The binder covers a largely helical surface of its target, a DUF86 domain-containing protein from Flavobacteriales, where a hydrophobic patch lies among charged and polar side chains.

Target sequence: MKNNTKIFLLHILESIEKLEEITATTSKNQFLENWIIQDAILKNFIVIGEAVANIDEEIKQKYSSVNWRGAKSMRNFIVHEYFSVDLNFVWETILETIPSFKKDLSTIIKDFD

Starting binder, a 94-residue minibinder: SEEEREREEAYEALLFWLALMFGGSVLKEISRDDFEEFEERWLRYKAAKHGLDPDGDFYADFDDYDFDDEDWKELKELFKQFLKEKRERRKRRQ

At the start, F16, W17, A19, L20 and M21 of the binder's helix 1 cover target S73, M74, F77 and F89. Binder D64 and Y65, in a loop, reach target S73 and K72, while D69, W72 and K76 of helix 5 meet target N76, F77, H80 and E81.

All structures and effects on binding described here are computed, not measured. Each variant is built from the current lead, the best design so far, and compared with it.

## Variant 1: D68→T

Binder D68 lies in a loop and makes no consistent contact with the target. Replacing it with threonine is predicted to weaken binding, and the complex can no longer be modelled reliably. Contacts do not explain this, although the aspartate may help shape the loop.

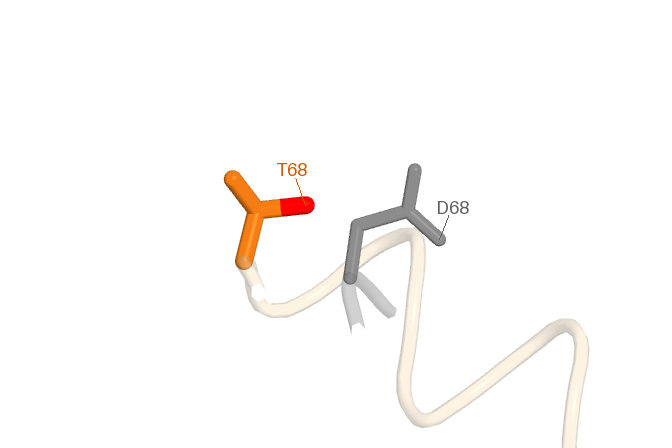
The D68→T site has no target residue near enough to draw; close-ups show the old side chain in gray, the new in orange and target residues in blue. Dashes in these pictures mark polar contacts in a single prediction; the text goes by what most predictions agree on, which may be fewer bonds.

## Variant 2: L20→V

L20, in binder helix 1, rests against target M74, F77 and F89 and forms a backbone-to-backbone hydrogen bond with D86. Valine gives a predicted loss, with no dependable placement of the binder. Shorter and branched at the β-carbon, it probably fills this hydrophobic site less well.

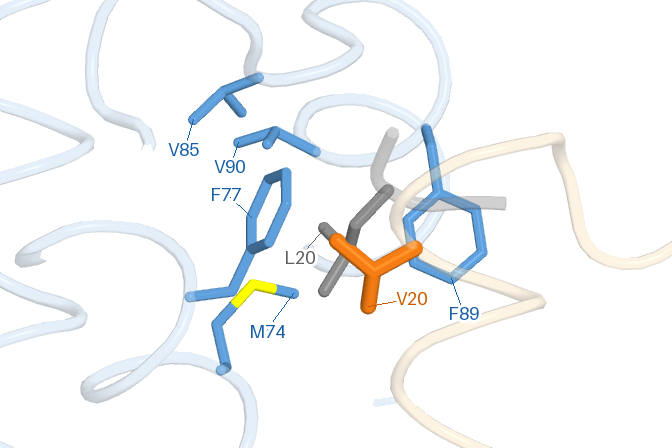
L20→V with target M74, F77, V85, F89 and V90.

## Variant 3: M21→R, F22→Y and D69→E

In binder helix 1, M21 lies against target F77 and F22 grazes D86; in helix 5, D69 hydrogen-bonds to target H80. Together the edits are predicted to be deleterious, and the binding mode becomes uncertain. A charge beside F77 or a displaced hydrogen bond could contribute, but no edit can be singled out.

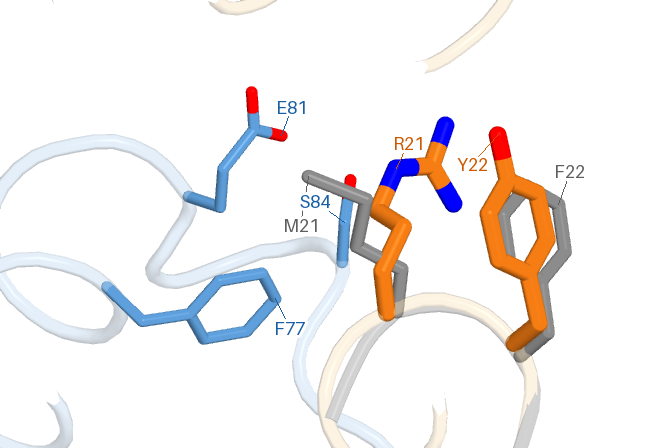
M21→R and F22→Y with target F77, E81 and S84.

## Variant 4: F22→I

Here only binder F22, with its marginal contact to target D86, is changed. Isoleucine is predicted to weaken binding and leaves the binder's position unresolved. So slight a contact hardly explains the result; the ring may instead support the binder's own fold.

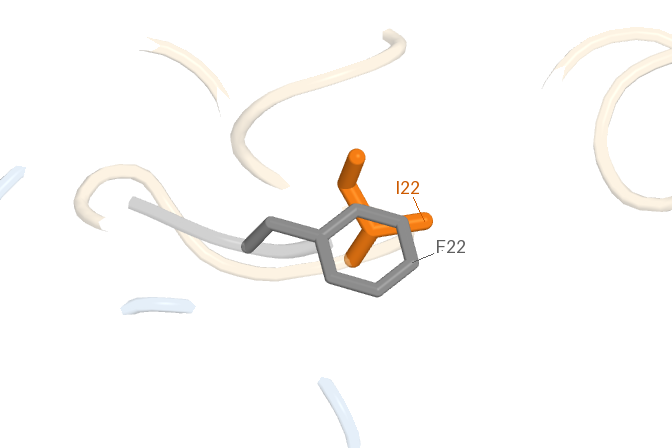
F22→I, with no target residue close enough to show.

## Variant 5: G23→Y

Binder G23, in the loop just after helix 1, brushes target D86. Tyrosine produces a predicted loss, and no reliable complex emerges. Glycine permits backbone angles that other residues disfavor, so tyrosine may strain the turn or crowd the target.

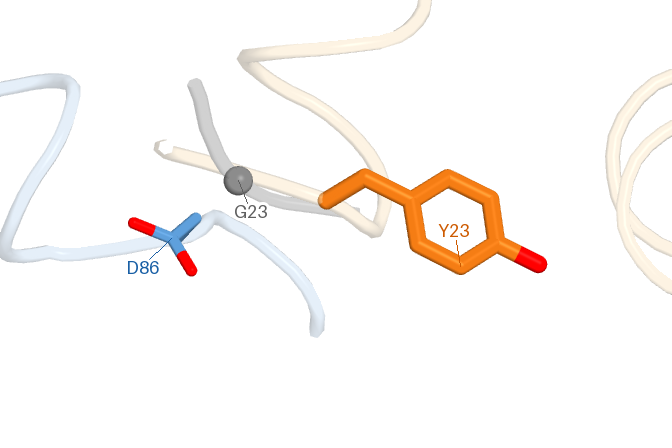
G23→Y, overlaid on the current lead's pose, with target D86.

## Variant 6: F22→L

Leucine now replaces binder F22, at the fringe of the interface by target D86. This edit is predicted to be deleterious, again without a trustworthy binding mode. Since neither leucine nor isoleucine stands in for phenylalanine, hydrophobicity alone seems insufficient here.

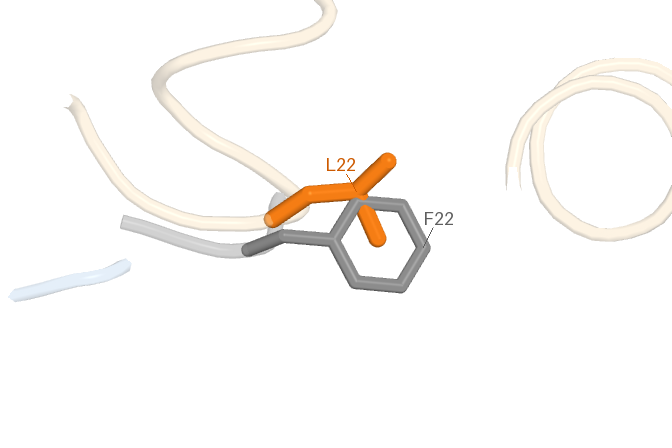
F22→L, with no target residue within drawing range.

## Variant 7: A13→I

A13, in binder helix 1, only just reaches target R69. Isoleucine is predicted to strengthen binding, and this variant becomes the current lead. I13 lies against R69, and binder E9 gains a salt bridge to the same arginine. The larger side chain probably supports the arginine's aliphatic stem while leaving its charged tip free to pair.

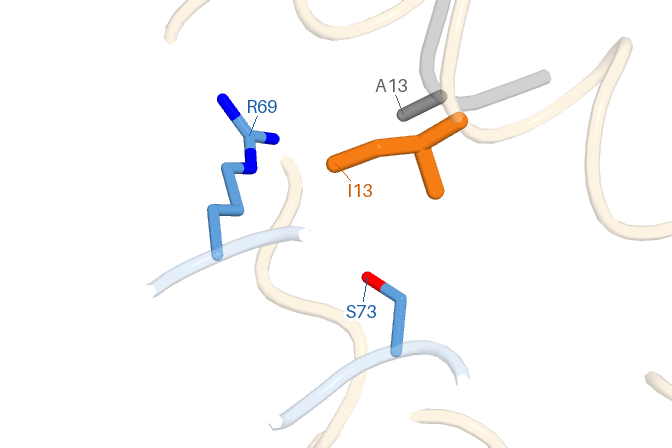
A13→I with target R69 and S73.

## Variant 8: L20→I, D64→Q and K76→M

In the current lead, binder L20 touches target M74, F77, V85 and F89 and keeps its backbone bond to D86. Binder D64 has no persistent partner, and K76 forms a salt bridge with target E81. The combination brings a large predicted loss, with no credible docked arrangement. Methionine cannot form the salt bridge, and isoleucine shares valine's β-branching, but their effects cannot be separated from each other or from D64→Q.

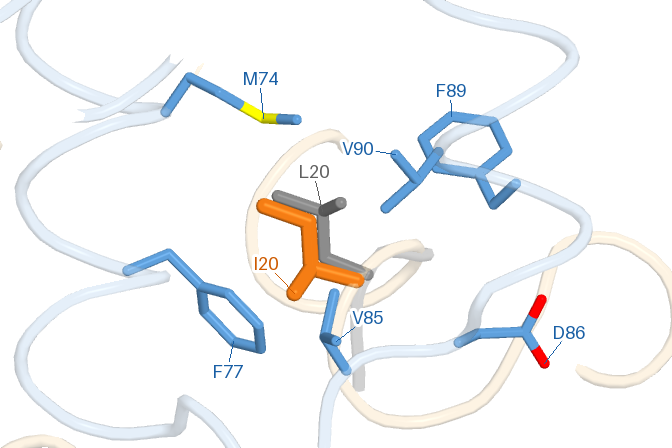
L20→I, overlaid on the current lead's pose, with target M74, F77, V85, D86, F89 and V90.

## Variant 9: F16→Y

F16, in binder helix 1, sits against target M74, F89 and T93. Adding a hydroxyl is predicted to weaken binding. Y16 keeps M74 and F89 but trades T93 for G70, and binder L20 loses target V85. The polar group probably suits this mostly nonpolar site poorly and shifts the ring.

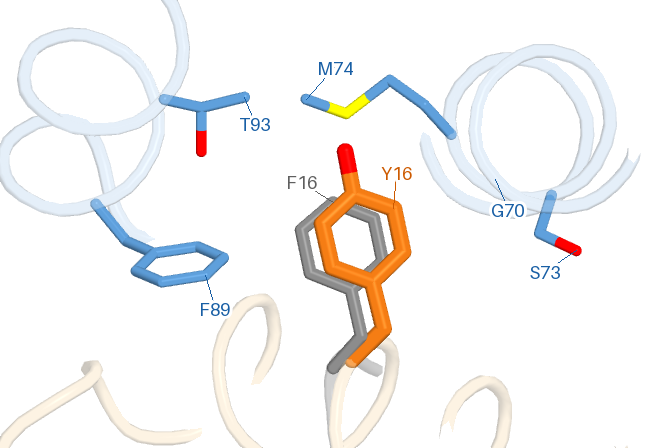
F16→Y with target G70, S73, M74, F89 and T93.

## Variant 10: K76→R

K76, in binder helix 5, pairs with target E81. Arginine yields a predicted gain and is carried forward. The salt bridge remains, so the likely benefit is its geometry: the guanidinium group reaches farther and can engage both carboxylate oxygens.

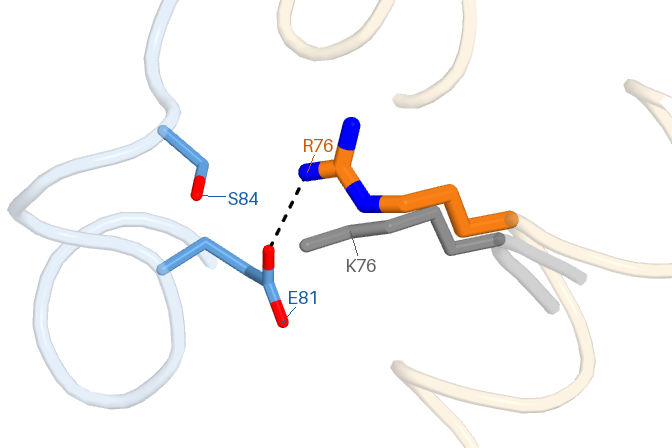
K76→R with target E81 and S84.

## Variant 11: D63→L

D63, in binder helix 4, has no lasting contact with the target. Leucine is predicted to be beneficial and joins the current lead. L63 settles against target R69, while binder I13 loses its contact with R69 and binder Y65 its contact with target K72. Nonpolar cover for the arginine's stem apparently outweighs these losses.

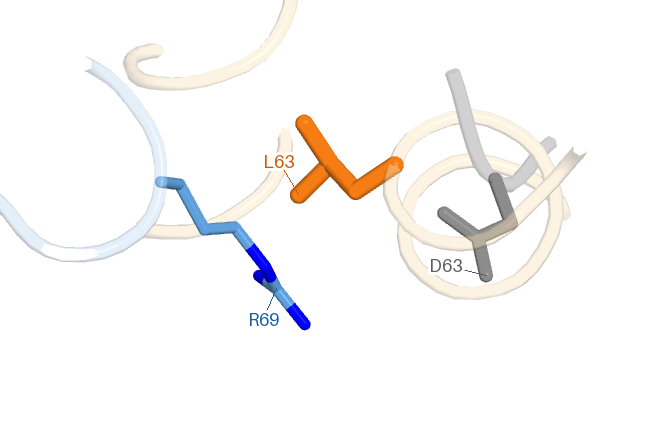
D63→L with target R69.

## Variant 12: W17→I, F67→L and W72→Y

Binder W17, in helix 1, touches target S73 and F77 and hydrogen-bonds to the S73 backbone. F67, in a binder loop, makes a backbone hydrogen bond to target H80, and W72, in helix 5, lies against target N76, F77 and H80. The set is predicted to strengthen binding, and all its edits are retained.

I17 keeps only F77, and the backbone of L67 bonds to target N76. Y72 hydrogen-bonds to N76 and the F77 backbone while contacting F77, H80 and E81. Elsewhere, binder D66 gains a salt bridge to target K72, I13 regains target R69 but leaves S73, and L20 loses target V85. Binder D69 comes near the like-charged target E81. Smaller side chains may let the binder reseat and form these polar bonds, although no single edit can be credited.

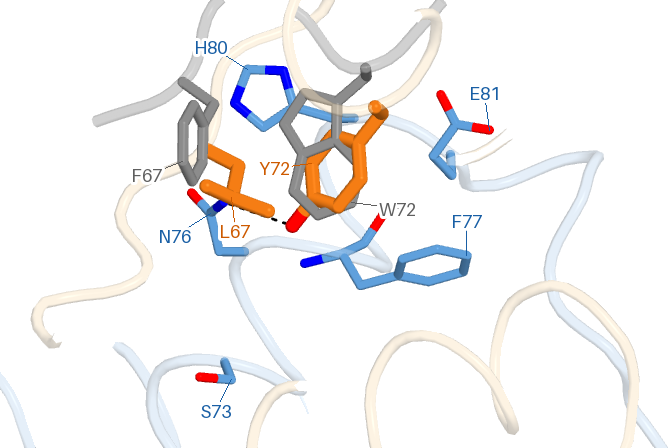
W72→Y and F67→L with target S73, N76, F77, H80 and E81.

## Variant 13: A19→G

A19, in binder helix 1, contacts target F89. Removing its methyl group is predicted to be neutral, and the current lead stands. G19 only skims target D86 and F89, suggesting that the methyl contributes little.

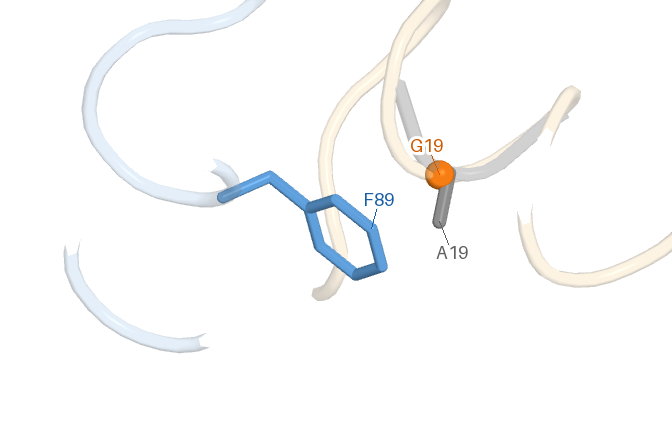
A19→G with target F89.

## Variant 14: R76→L

Binder R76 holds the salt bridge to target E81. Leucine is predicted to weaken binding greatly, and the binder has no well-defined placement. Together with variants 8 and 10, this suggests that E81 needs a positively charged partner here.

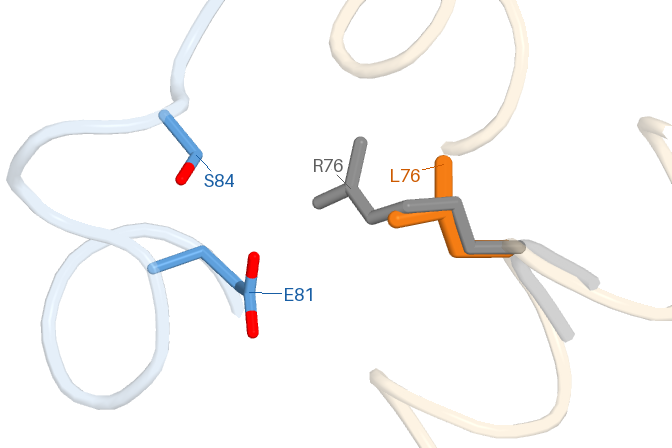
R76→L, overlaid on the current lead's pose, with target E81 and S84.

## Variant 15: K28→R

K28, in binder helix 2, does not engage the target consistently. Arginine leaves predicted binding essentially unchanged and is not adopted. It finds no partner either, as expected for a conservative swap away from the interface.

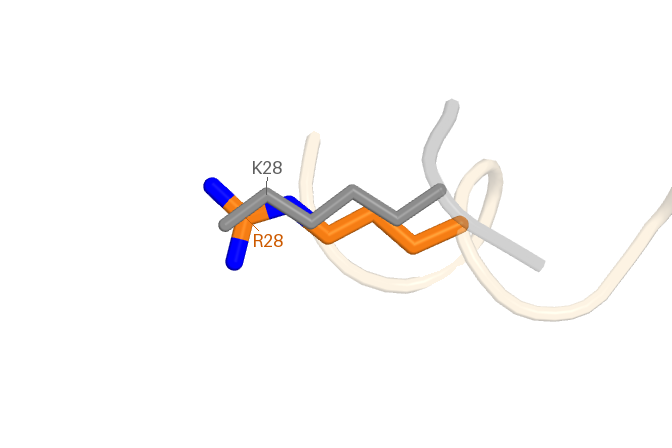
K28→R, with no target residue nearby to draw.

## Variant 16: I17→Y

Binder I17 rests against target F77. Tyrosine gives a predicted loss. Y17 touches S73 as well as F77, and binder Y72 adds packing against target N76. However, binder D66 loses its salt bridge to target K72 and binder E9 its packing against R69, while binder D69 moves away from E81. A bulky ring here may disturb the seating that favors the K72 salt bridge.

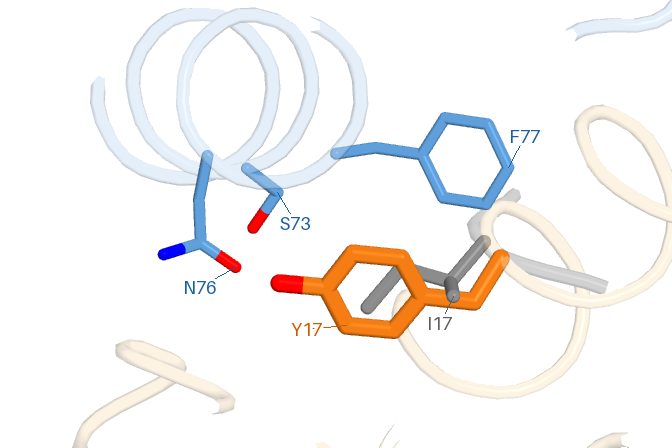
I17→Y with target S73, N76 and F77.

## Variant 17: S31→G

S31 occupies a binder loop with no regular target contact. Glycine is predicted to be neutral, so serine stays. G31 likewise has no partner, and any added flexibility seems to matter little.

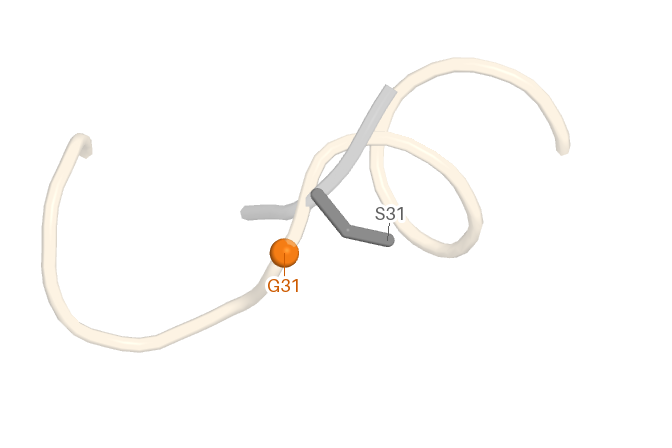
S31→G, with no target residue in range.

## Variant 18: F16→L

Binder F16 contacts target M74, F89 and T93. Leucine brings neither a predicted gain nor a loss, and is not kept. L16 touches G70 and F89, giving up M74 and T93. Given the result with tyrosine, nonpolar character appears to matter more here than aromaticity.

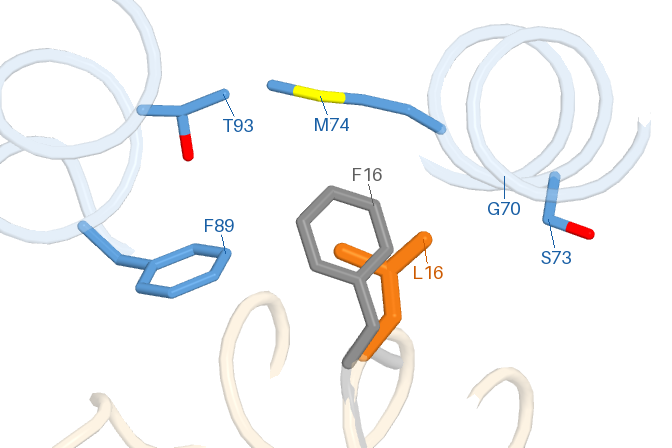
F16→L with target G70, S73, M74, F89 and T93.

## The resulting design

The best design is variant 12, which carries A13→I, W17→I, D63→L, F67→L, W72→Y and K76→R. It shows a large predicted gain over the start, and its interface is modelled with confidence.

Final binder sequence: SEEEREREEAYEILLFILALMFGGSVLKEISRDDFEEFEERWLRYKAAKHGLDPDGDFYADFLDYDLDDEDYKELRELFKQFLKEKRERRKRRQ

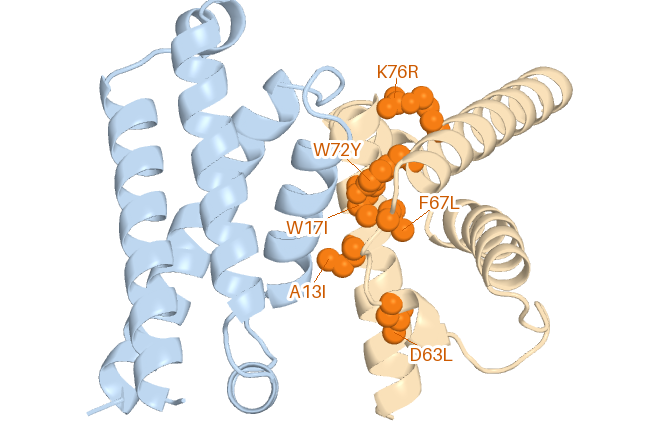
The final complex, with the target in pale blue, the binder in pale orange and side chains that differ from the start as orange spheres.

## What this target wants

The predictions favor nonpolar side chains from binder helix 1 over target M74, F77 and F89: leucine at 20, phenylalanine or leucine at 16, and isoleucine rather than tyrosine at 17. Binder M21 adds cover for F77 but is not tested alone.

Around this patch, they favor a positive charge at binder 76, preferably arginine, opposite target E81. Target R69 is best served by aliphatic side chains at binder 13 and 63, with E9 pairing its charge. Binder Y72, introduced together with I17 and L67, offers both a ring and hydrogen bonding to target N76 and F77, while binder D66 pairs with target K72 and binder D69 with H80.

On the binder, the predictions argue against a nonpolar residue at 76, β-branching at 20 and tyrosine at 16. They also favor keeping F22, G23 and D68, despite their scant contact with the target, whereas positions 19, 28 and 31 tolerate the small changes tried.